The target was the ATP synthase epsilon chain from a Thermotogota bacterium, possibly one domain of it: MTKFPVLVCTPTEIVFEGECELVGFKTLEGWMGVLARRAPFVGLLDIEEVKLQTEEGKSIHLLVDGGLIEADGERVTIVTSRVENPEKIDLHLAEQALKEAEKAVQEAQSEIEKARALAEFRRASARVKSLERRSRTRL

The starting design was a 68-residue helical minibinder: MTEEERKKIRKELRETIEKAMKLAKEEGDPDLFFDSILAFLEKLAKEYPSQSIKEAYEKFRKYIEERR

Co-folded model of the target and the binder:
Amino acid sequence: MTKFPVLVCTPTEIVFEGECELVGFKTLEGWMGVLARRAPFVGLLDIEEVKLQTEEGKSIHLLVDGGLIEADGERVTIVTSRVENPEKIDLHLAEQALKEAEKAVQEAQSEIEKARALAEFRRASARVKSLERRSRTRL
Amino acid sequence: MTEEERKKIRKELRETIEKAMKLAKEEGDPDLFFDSILAFLEKLAKEYPSQSIKEAYEKFRKYIEERR
């Protein structure tokens, strides 16, 4: 398969810079994949795992906090506010954070508080979902 | 859009990201990172009018606002 350069960054670091055969990601419209020489596009990422396939049978998974993906036919760039390694997520802490986020949504008293609490809830939910995915696909 | 224009845009985007990261770190403000990239998209939409660039700008603006 043809490889192409991929950059994943946050405000503070370049999380990945290398070549991939495929980039898998989720937009608000569903799951998509990018291969070499794809027609240019720009899209909005959902809060979900991004798959970076570097070699056949080898993939890196990064949990992103939404963001922008730009594919120009020769390179893919992902810009996100936060990236987390799904393999390092602690189940007990993730479940506790989800409960606290649910409580914060219920207790929010202003539109600003509610919007922030919902964002945290979505992040916490994505972290738990990522852990559930890991449990099902241990192989 | 020509291949030369795409190559120029690619280079400018990478430079914008690197400058935005430096600025956000120096000022201690991650919003400056996203605002810098949004400004780049706005400039791009004016310089190379297309529906896809305009949609990217509007979607990214919304993404930033939801996280502010």

The site lay mostly on the target's strands and their connecting loops. Binder helix 1 ran past target L7, C9 and I14, with its R10 and R14 reaching to acidic side chains. Helix 2 sat against target P11 and V79, and helix 3 followed target V42, L44 and L68 toward D65. All structures and outcomes here were computed rather than measured, with each substitution judged by how a prediction rated the resulting interface. Every step started from the best design so far, the parent sequence.

The first step was Y63L, in helix 3. The tyrosine lay against target L44, G66 and G67, and hydrogen-bonded to target S81 and the backbone of D65 and S81. With Y63L, the predicted affinity fell. The variant could not be placed reliably, so its contacts were unknown, although leucine offers neither a flat ring nor a hydroxyl.

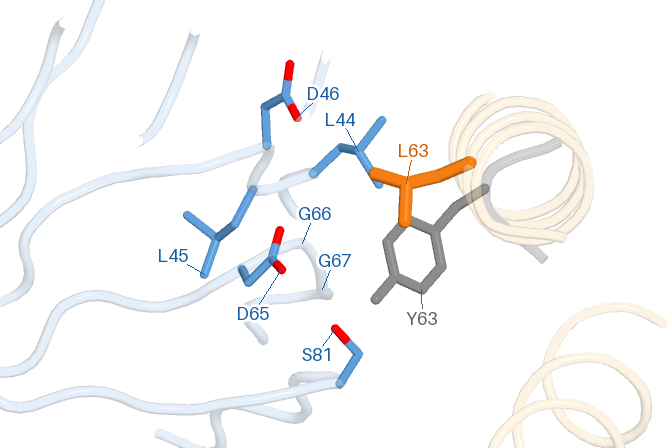
Y63L beside target L44, D65, G66, G67 and S81, with the old side chain gray, the new one orange and target residues blue. These views use one predicted model apiece and draw its polar contacts as dashes; some don't hold up in repeat predictions, and the text doesn't count them.

F34Y added a hydroxyl to a helix 2 ring that rested on target P11, V79, T80 and S81. If it carried this substitution, the binder was expected to bind worse. No dependable pose emerged; perhaps the longer, more polar ring was hard to accommodate.

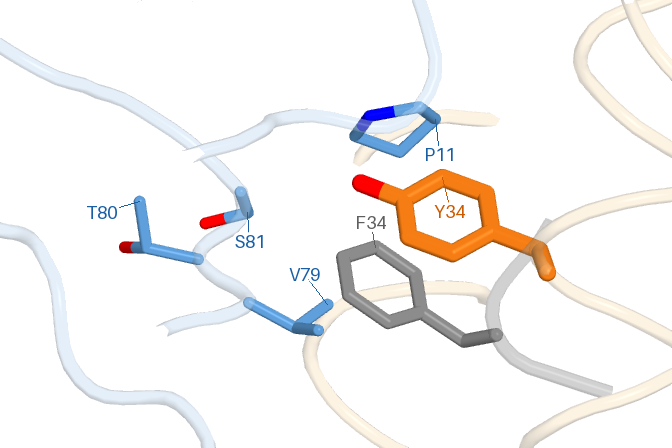
F34Y with target P11, V79, T80 and S81.

Next door, F33A removed a ring that touched target T10, P11 and V79. In silico, this lowered affinity. The binding geometry became uncertain, but a methyl group presumably could not cover the nonpolar surface that phenylalanine had buried.

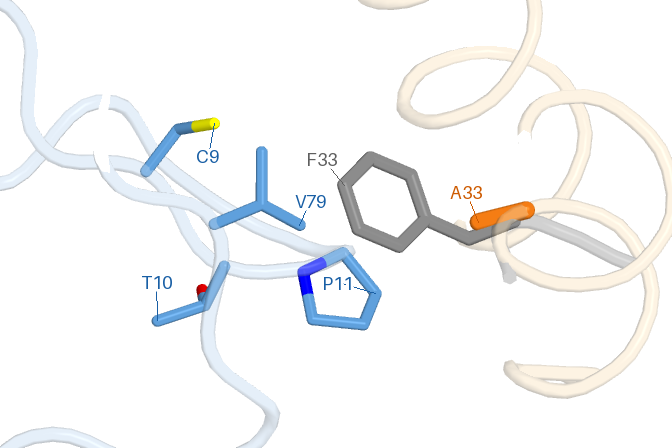
F33A, overlaid on the parent pose, near target C9, T10, P11 and V79.

F34L put a branched aliphatic side chain in place of the ring against target P11, V79, T80 and S81. Relative to the parent sequence, it weakened the modelled interaction. There was no trustworthy pose to inspect, though hydrophobicity alone seemed insufficient here.

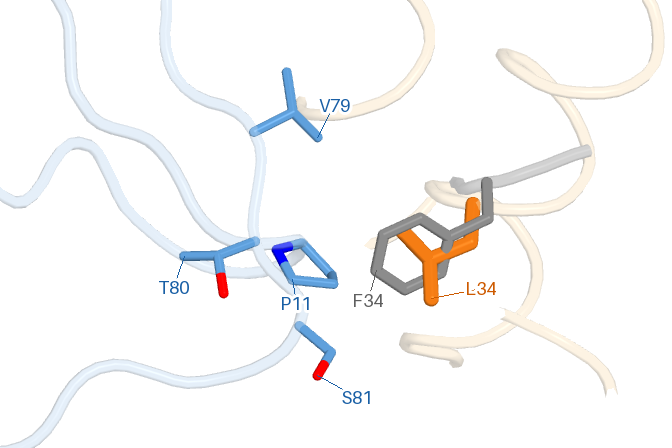
F34L alongside target P11, V79, T80 and S81.

K59Q neutralized a helix 3 lysine that leaned on target L44. With K59Q, the computed affinity rose, and the variant became the parent sequence. Glutamine kept the same contact, so packing did not explain the gain. A neutral amide may cost less than a charge to hold beside a leucine.

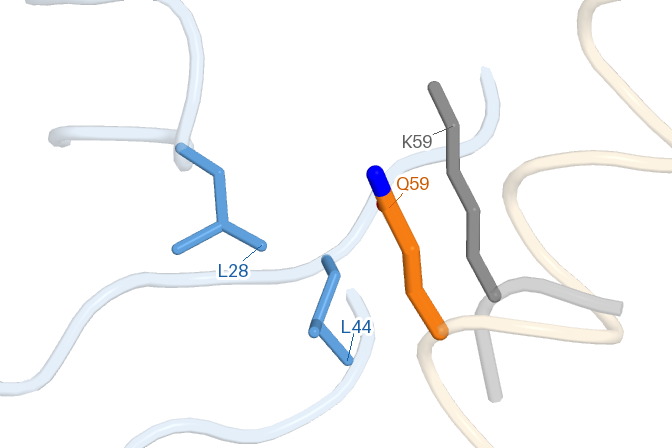
K59Q near target L28 and L44.

In helix 1, R6V shortened a side chain that lay on target P40. Given this substitution, the binder was predicted to bind worse. Valine still touched P40, while elsewhere binder E65 gained a salt bridge to target R116 and binder R67 settled against target D65. None of that accounted for the decline; valine's modest helix propensity may have contributed.

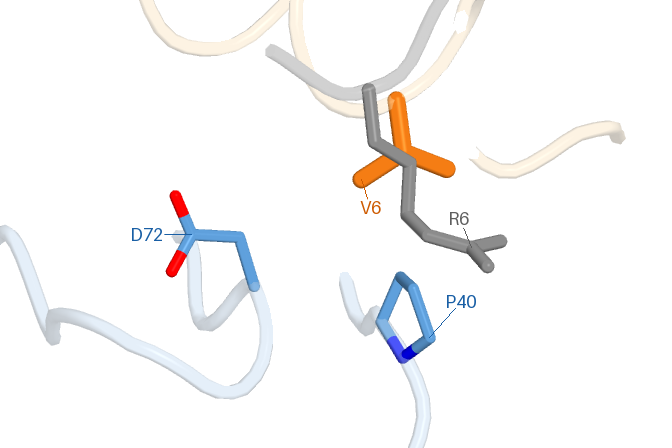
R6V beside target P40 and D72.

R67F replaced an arginine near the end of helix 3 that formed a salt bridge with target D65 but also sat close to the positive target R123. In silico, affinity dropped sharply. Phenylalanine only grazed target D65 and A119, suggesting that the salt bridge was worth much more than any relief from repulsion.

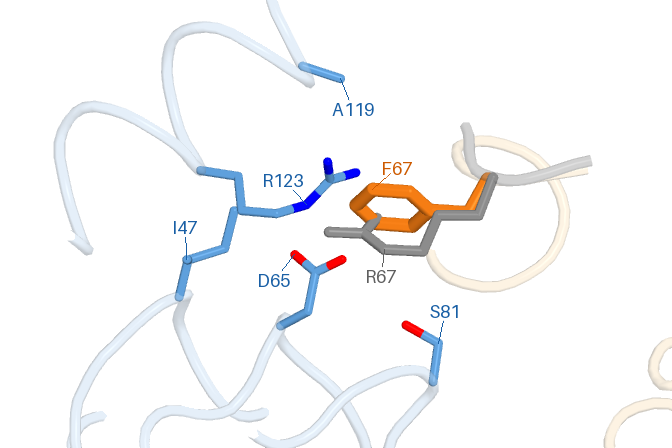
R67F among target I47, D65, S81, A119 and R123.

Y63H put a smaller, polar ring where tyrosine covered target L44 and D65 through G67 and hydrogen-bonded to D65 and S81. Compared with the parent sequence, the predicted interaction was far weaker. Histidine made only glancing contact with target D65, G66 and G67, although binder R67 picked up a hydrogen bond to target S81. The imidazole was probably too short to stand in for tyrosine.

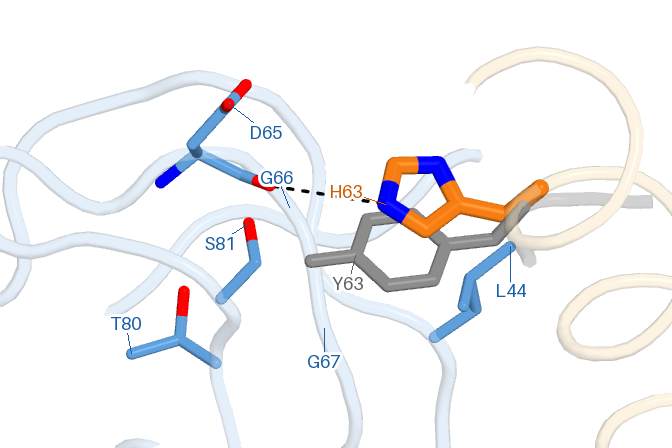
Y63H with target L44, D65, G66, G67 and S81.

E55K reversed the charge of a helix 3 residue that had no consistent contact with the target. With E55K, the modelled affinity rose, and the substitution joined K59Q in the parent sequence. Lysine just reached target E29. Charges act over a distance, so exchanging an acid for a base near that glutamate plausibly helped even without close packing.

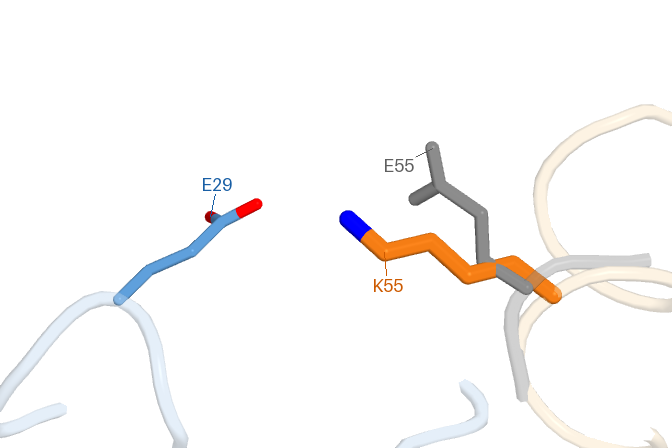
E55K and target E29.

Y63F removed only the hydroxyl from the tyrosine that lay on target L44, G66 and G67 and hydrogen-bonded to D65 and S81. Without it, the binder was expected to bind far worse. The ring stayed on the two glycines, but the hydrogen bonds and the L44 contact disappeared. This pointed to the hydroxyl as a major part of tyrosine's contribution.

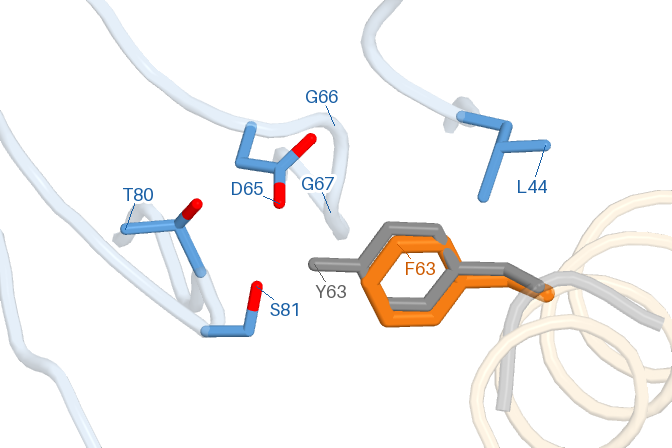
Y63F near target L44, D65, G66, G67 and S81.

R6A cut the arginine on target P40 back to a methyl group. In silico, affinity was about unchanged, and the substitution was not kept. Alanine merely brushed target P40 and D72, binder M1 moved onto P40, and binder R10 lost its salt bridge to target E74. The arginine seemed dispensable, perhaps because alanine suits a helix and M1 supplied some of the packing.

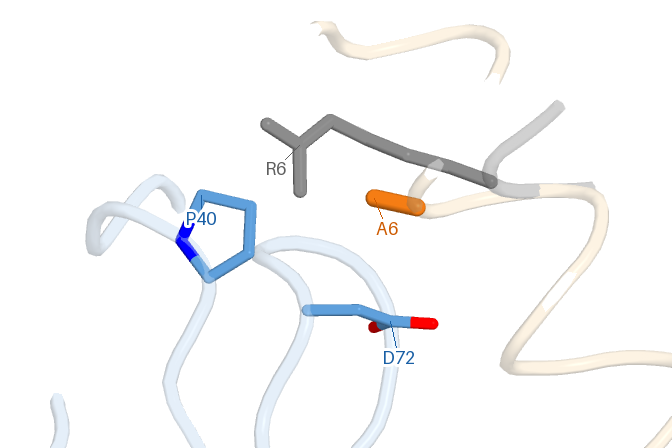
R6A with target P40 and D72.

S52M lengthened a helix 3 serine that scarcely reached target V42. Relative to the parent sequence, it strengthened the computed interaction and was carried forward. Methionine lay against both F41 and V42 of the target. Burying this hydrophobic patch probably outweighed the accompanying loss of the salt bridge between binder R10 and target E74.

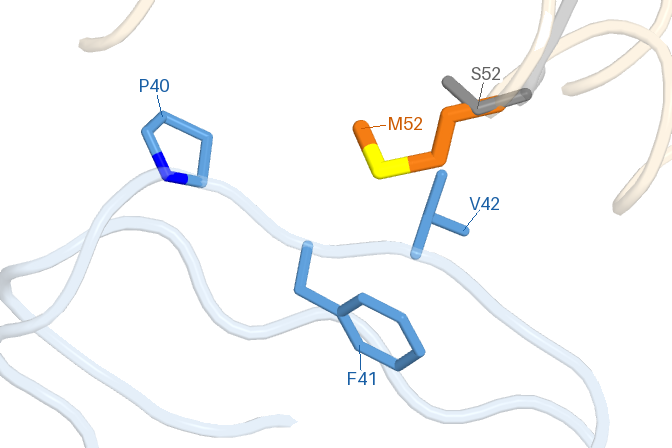
S52M beside target P40, F41 and V42.

R6E reversed the charge of the arginine resting on target P40. With R6E, the predicted affinity fell steeply. Glutamate still touched P40, while binder F60 lost contact with target L44. A likely cause was the negative charge near target D72, since the neutral valine and alanine had been less damaging.

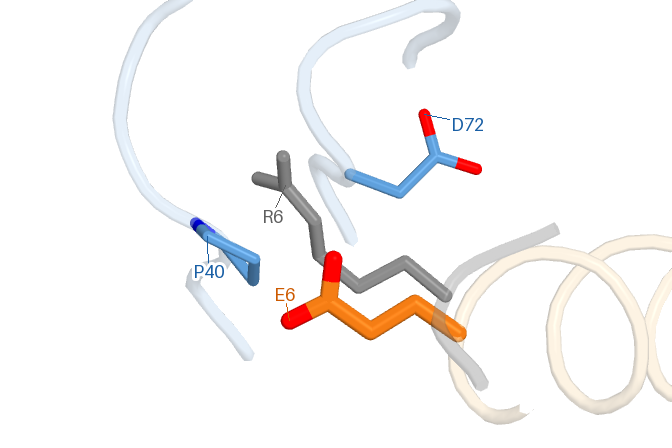
R6E near target P40 and D72.

A39G removed a helix 2 methyl group that made no lasting contact with the target. If this change was made, the binder was expected to bind about equally well, so the parent sequence stood. Glycine likewise found no partner, and binder R6 slipped off target P40 at no apparent cost. The position seemed to lie outside the interface.

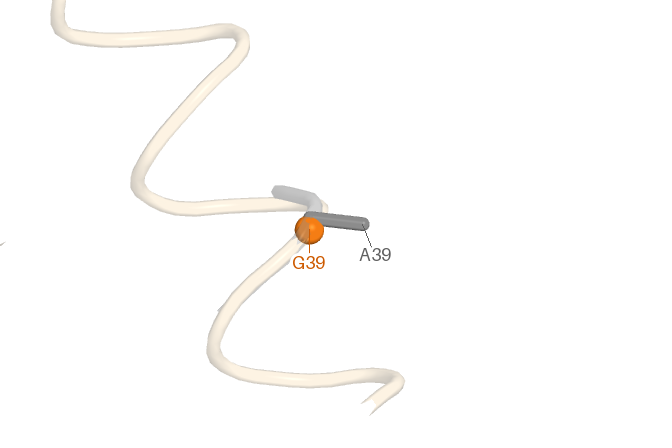
A39G, with no target residue close enough to be drawn.

R6W exchanged the arginine against target P40 for an indole. In silico, this raised affinity, and tryptophan entered the parent sequence. It covered target V42 as well as P40, while binder Q59 gained contact with target L28 and binder Y63 with target D65. Aromatic faces pack well on proline, and the broad ring probably buried surface that the other side chains could not.

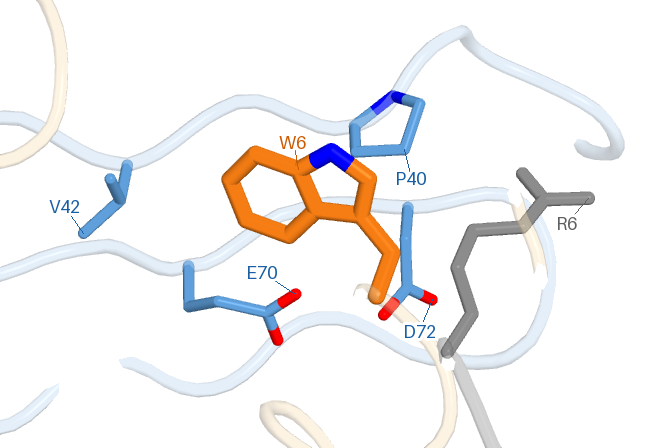
R6W among target P40, V42, E70 and D72.

F34N introduced a small amide where phenylalanine now touched target P11, T80 and S81. Against the parent sequence, the modelled interaction was stronger, and the substitution was retained. Asparagine only skimmed target P11 and S81, and binder F33 lost contact with target T10. Binder R67 was no longer close to target R123, but another like-charged pair appeared, binder E3 and target E74. These contacts did not explain why asparagine helped when tyrosine and leucine had hurt, and those had been tried in an earlier background.

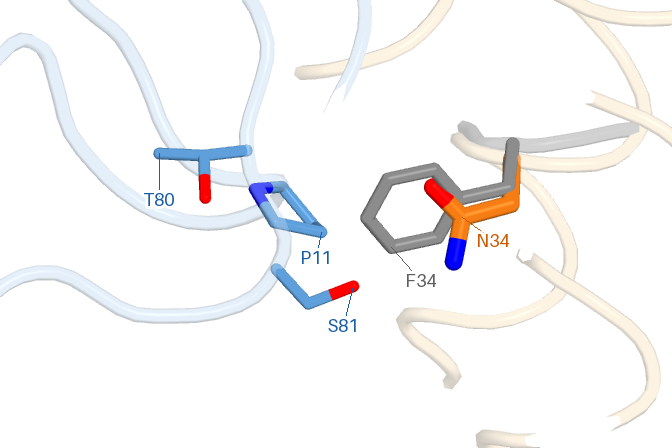
F34N with target P11, T80 and S81.

Y63V placed a short, branched residue where tyrosine spanned target L44 and D65 through G67 and hydrogen-bonded to D65 and S81. With Y63V, the computed affinity fell a long way. The complex had no reliable arrangement, but the result fitted a need for both the ring and its hydroxyl.

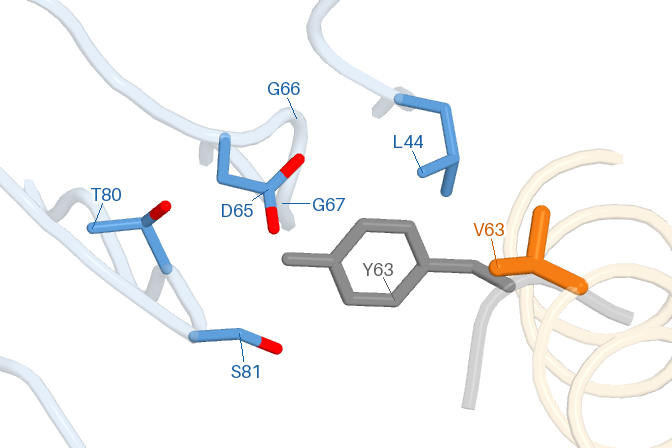
Y63V, overlaid on the parent pose, beside target L44, D65, G66, G67 and S81.

A56N enlarged a helix 3 alanine that sat on target V42. With asparagine there, the binder was predicted to bind much worse. The new residue touched V42 and even hydrogen-bonded to its backbone. Helix 1 contacts shifted too: W6 regained target V42, which it had since left, and R14 met target R75, but R10 came off target E74 and R75, and L13 off target T77. The cost of fitting a larger, polar group into a snug hydrophobic contact probably exceeded the value of the bond.

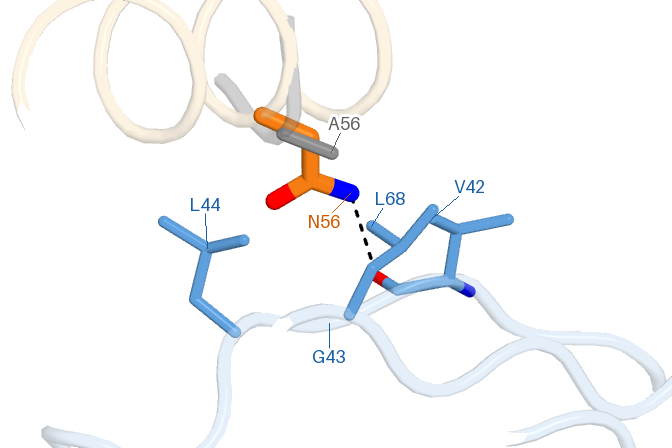
A56N near target V42, G43, L44 and L68.

E66Y replaced a helix 3 glutamate lying against A115, in a helix of the target. In silico, it lowered affinity and was not kept. Tyrosine touched the same alanine; binder W6 gained contact with target V42, while binder Y63 lost its packing against target D65. The extra bulk found no new partner and may have disturbed the seating of Y63.

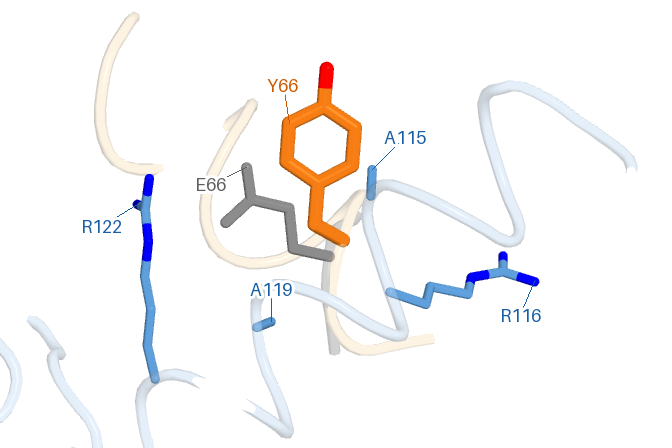
E66Y alongside target A115, R116, A119 and R122.

The best design overall carried R6W/F34N/S52M/E55K/K59Q. Its interface was modelled with confidence, and it was predicted to bind far better than the start. Its sequence was: MTEEEWKKIRKELRETIEKAMKLAKEEGDPDLFNDSILAFLEKLAKEYPSQMIKKAYEQFRKYIEERR

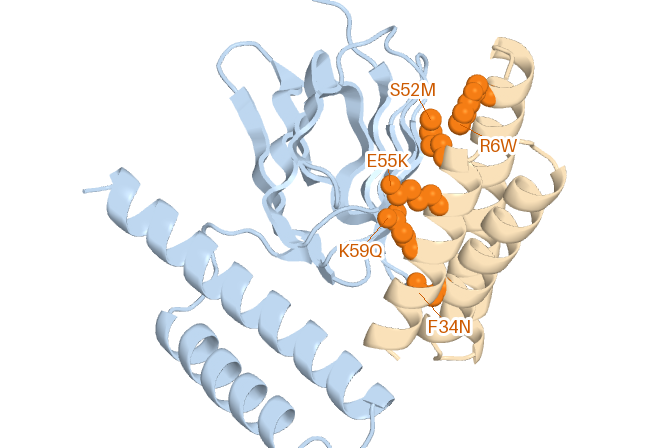
The final complex, with the target pale blue, the binder pale orange and side chains that differ from the start as orange spheres.

Taken together, the predictions favored a binder anchored through helix 3, with tyrosine at 63 lying over target G66 and G67 and hydrogen-bonding to D65 and S81, and arginine at 67 paired with target D65. Around the hydrophobic target stretch from P40 to V42, they favored tryptophan at binder position 6, methionine at 52 and a small alanine at 56. They also preferred phenylalanine at 33 against target P11 and V79, neutral glutamine at 59 beside target L44, and lysine at 55, which formed a salt bridge with target E29 in the final model. Asparagine was favored at 34, for unclear reasons. The changes to avoid, by the same predictions, were replacing Y63, even with phenylalanine, giving up the charge at 67 or the ring at 33, and introducing glutamate or valine at 6, tyrosine or leucine at 34, asparagine at 56 or tyrosine at 66.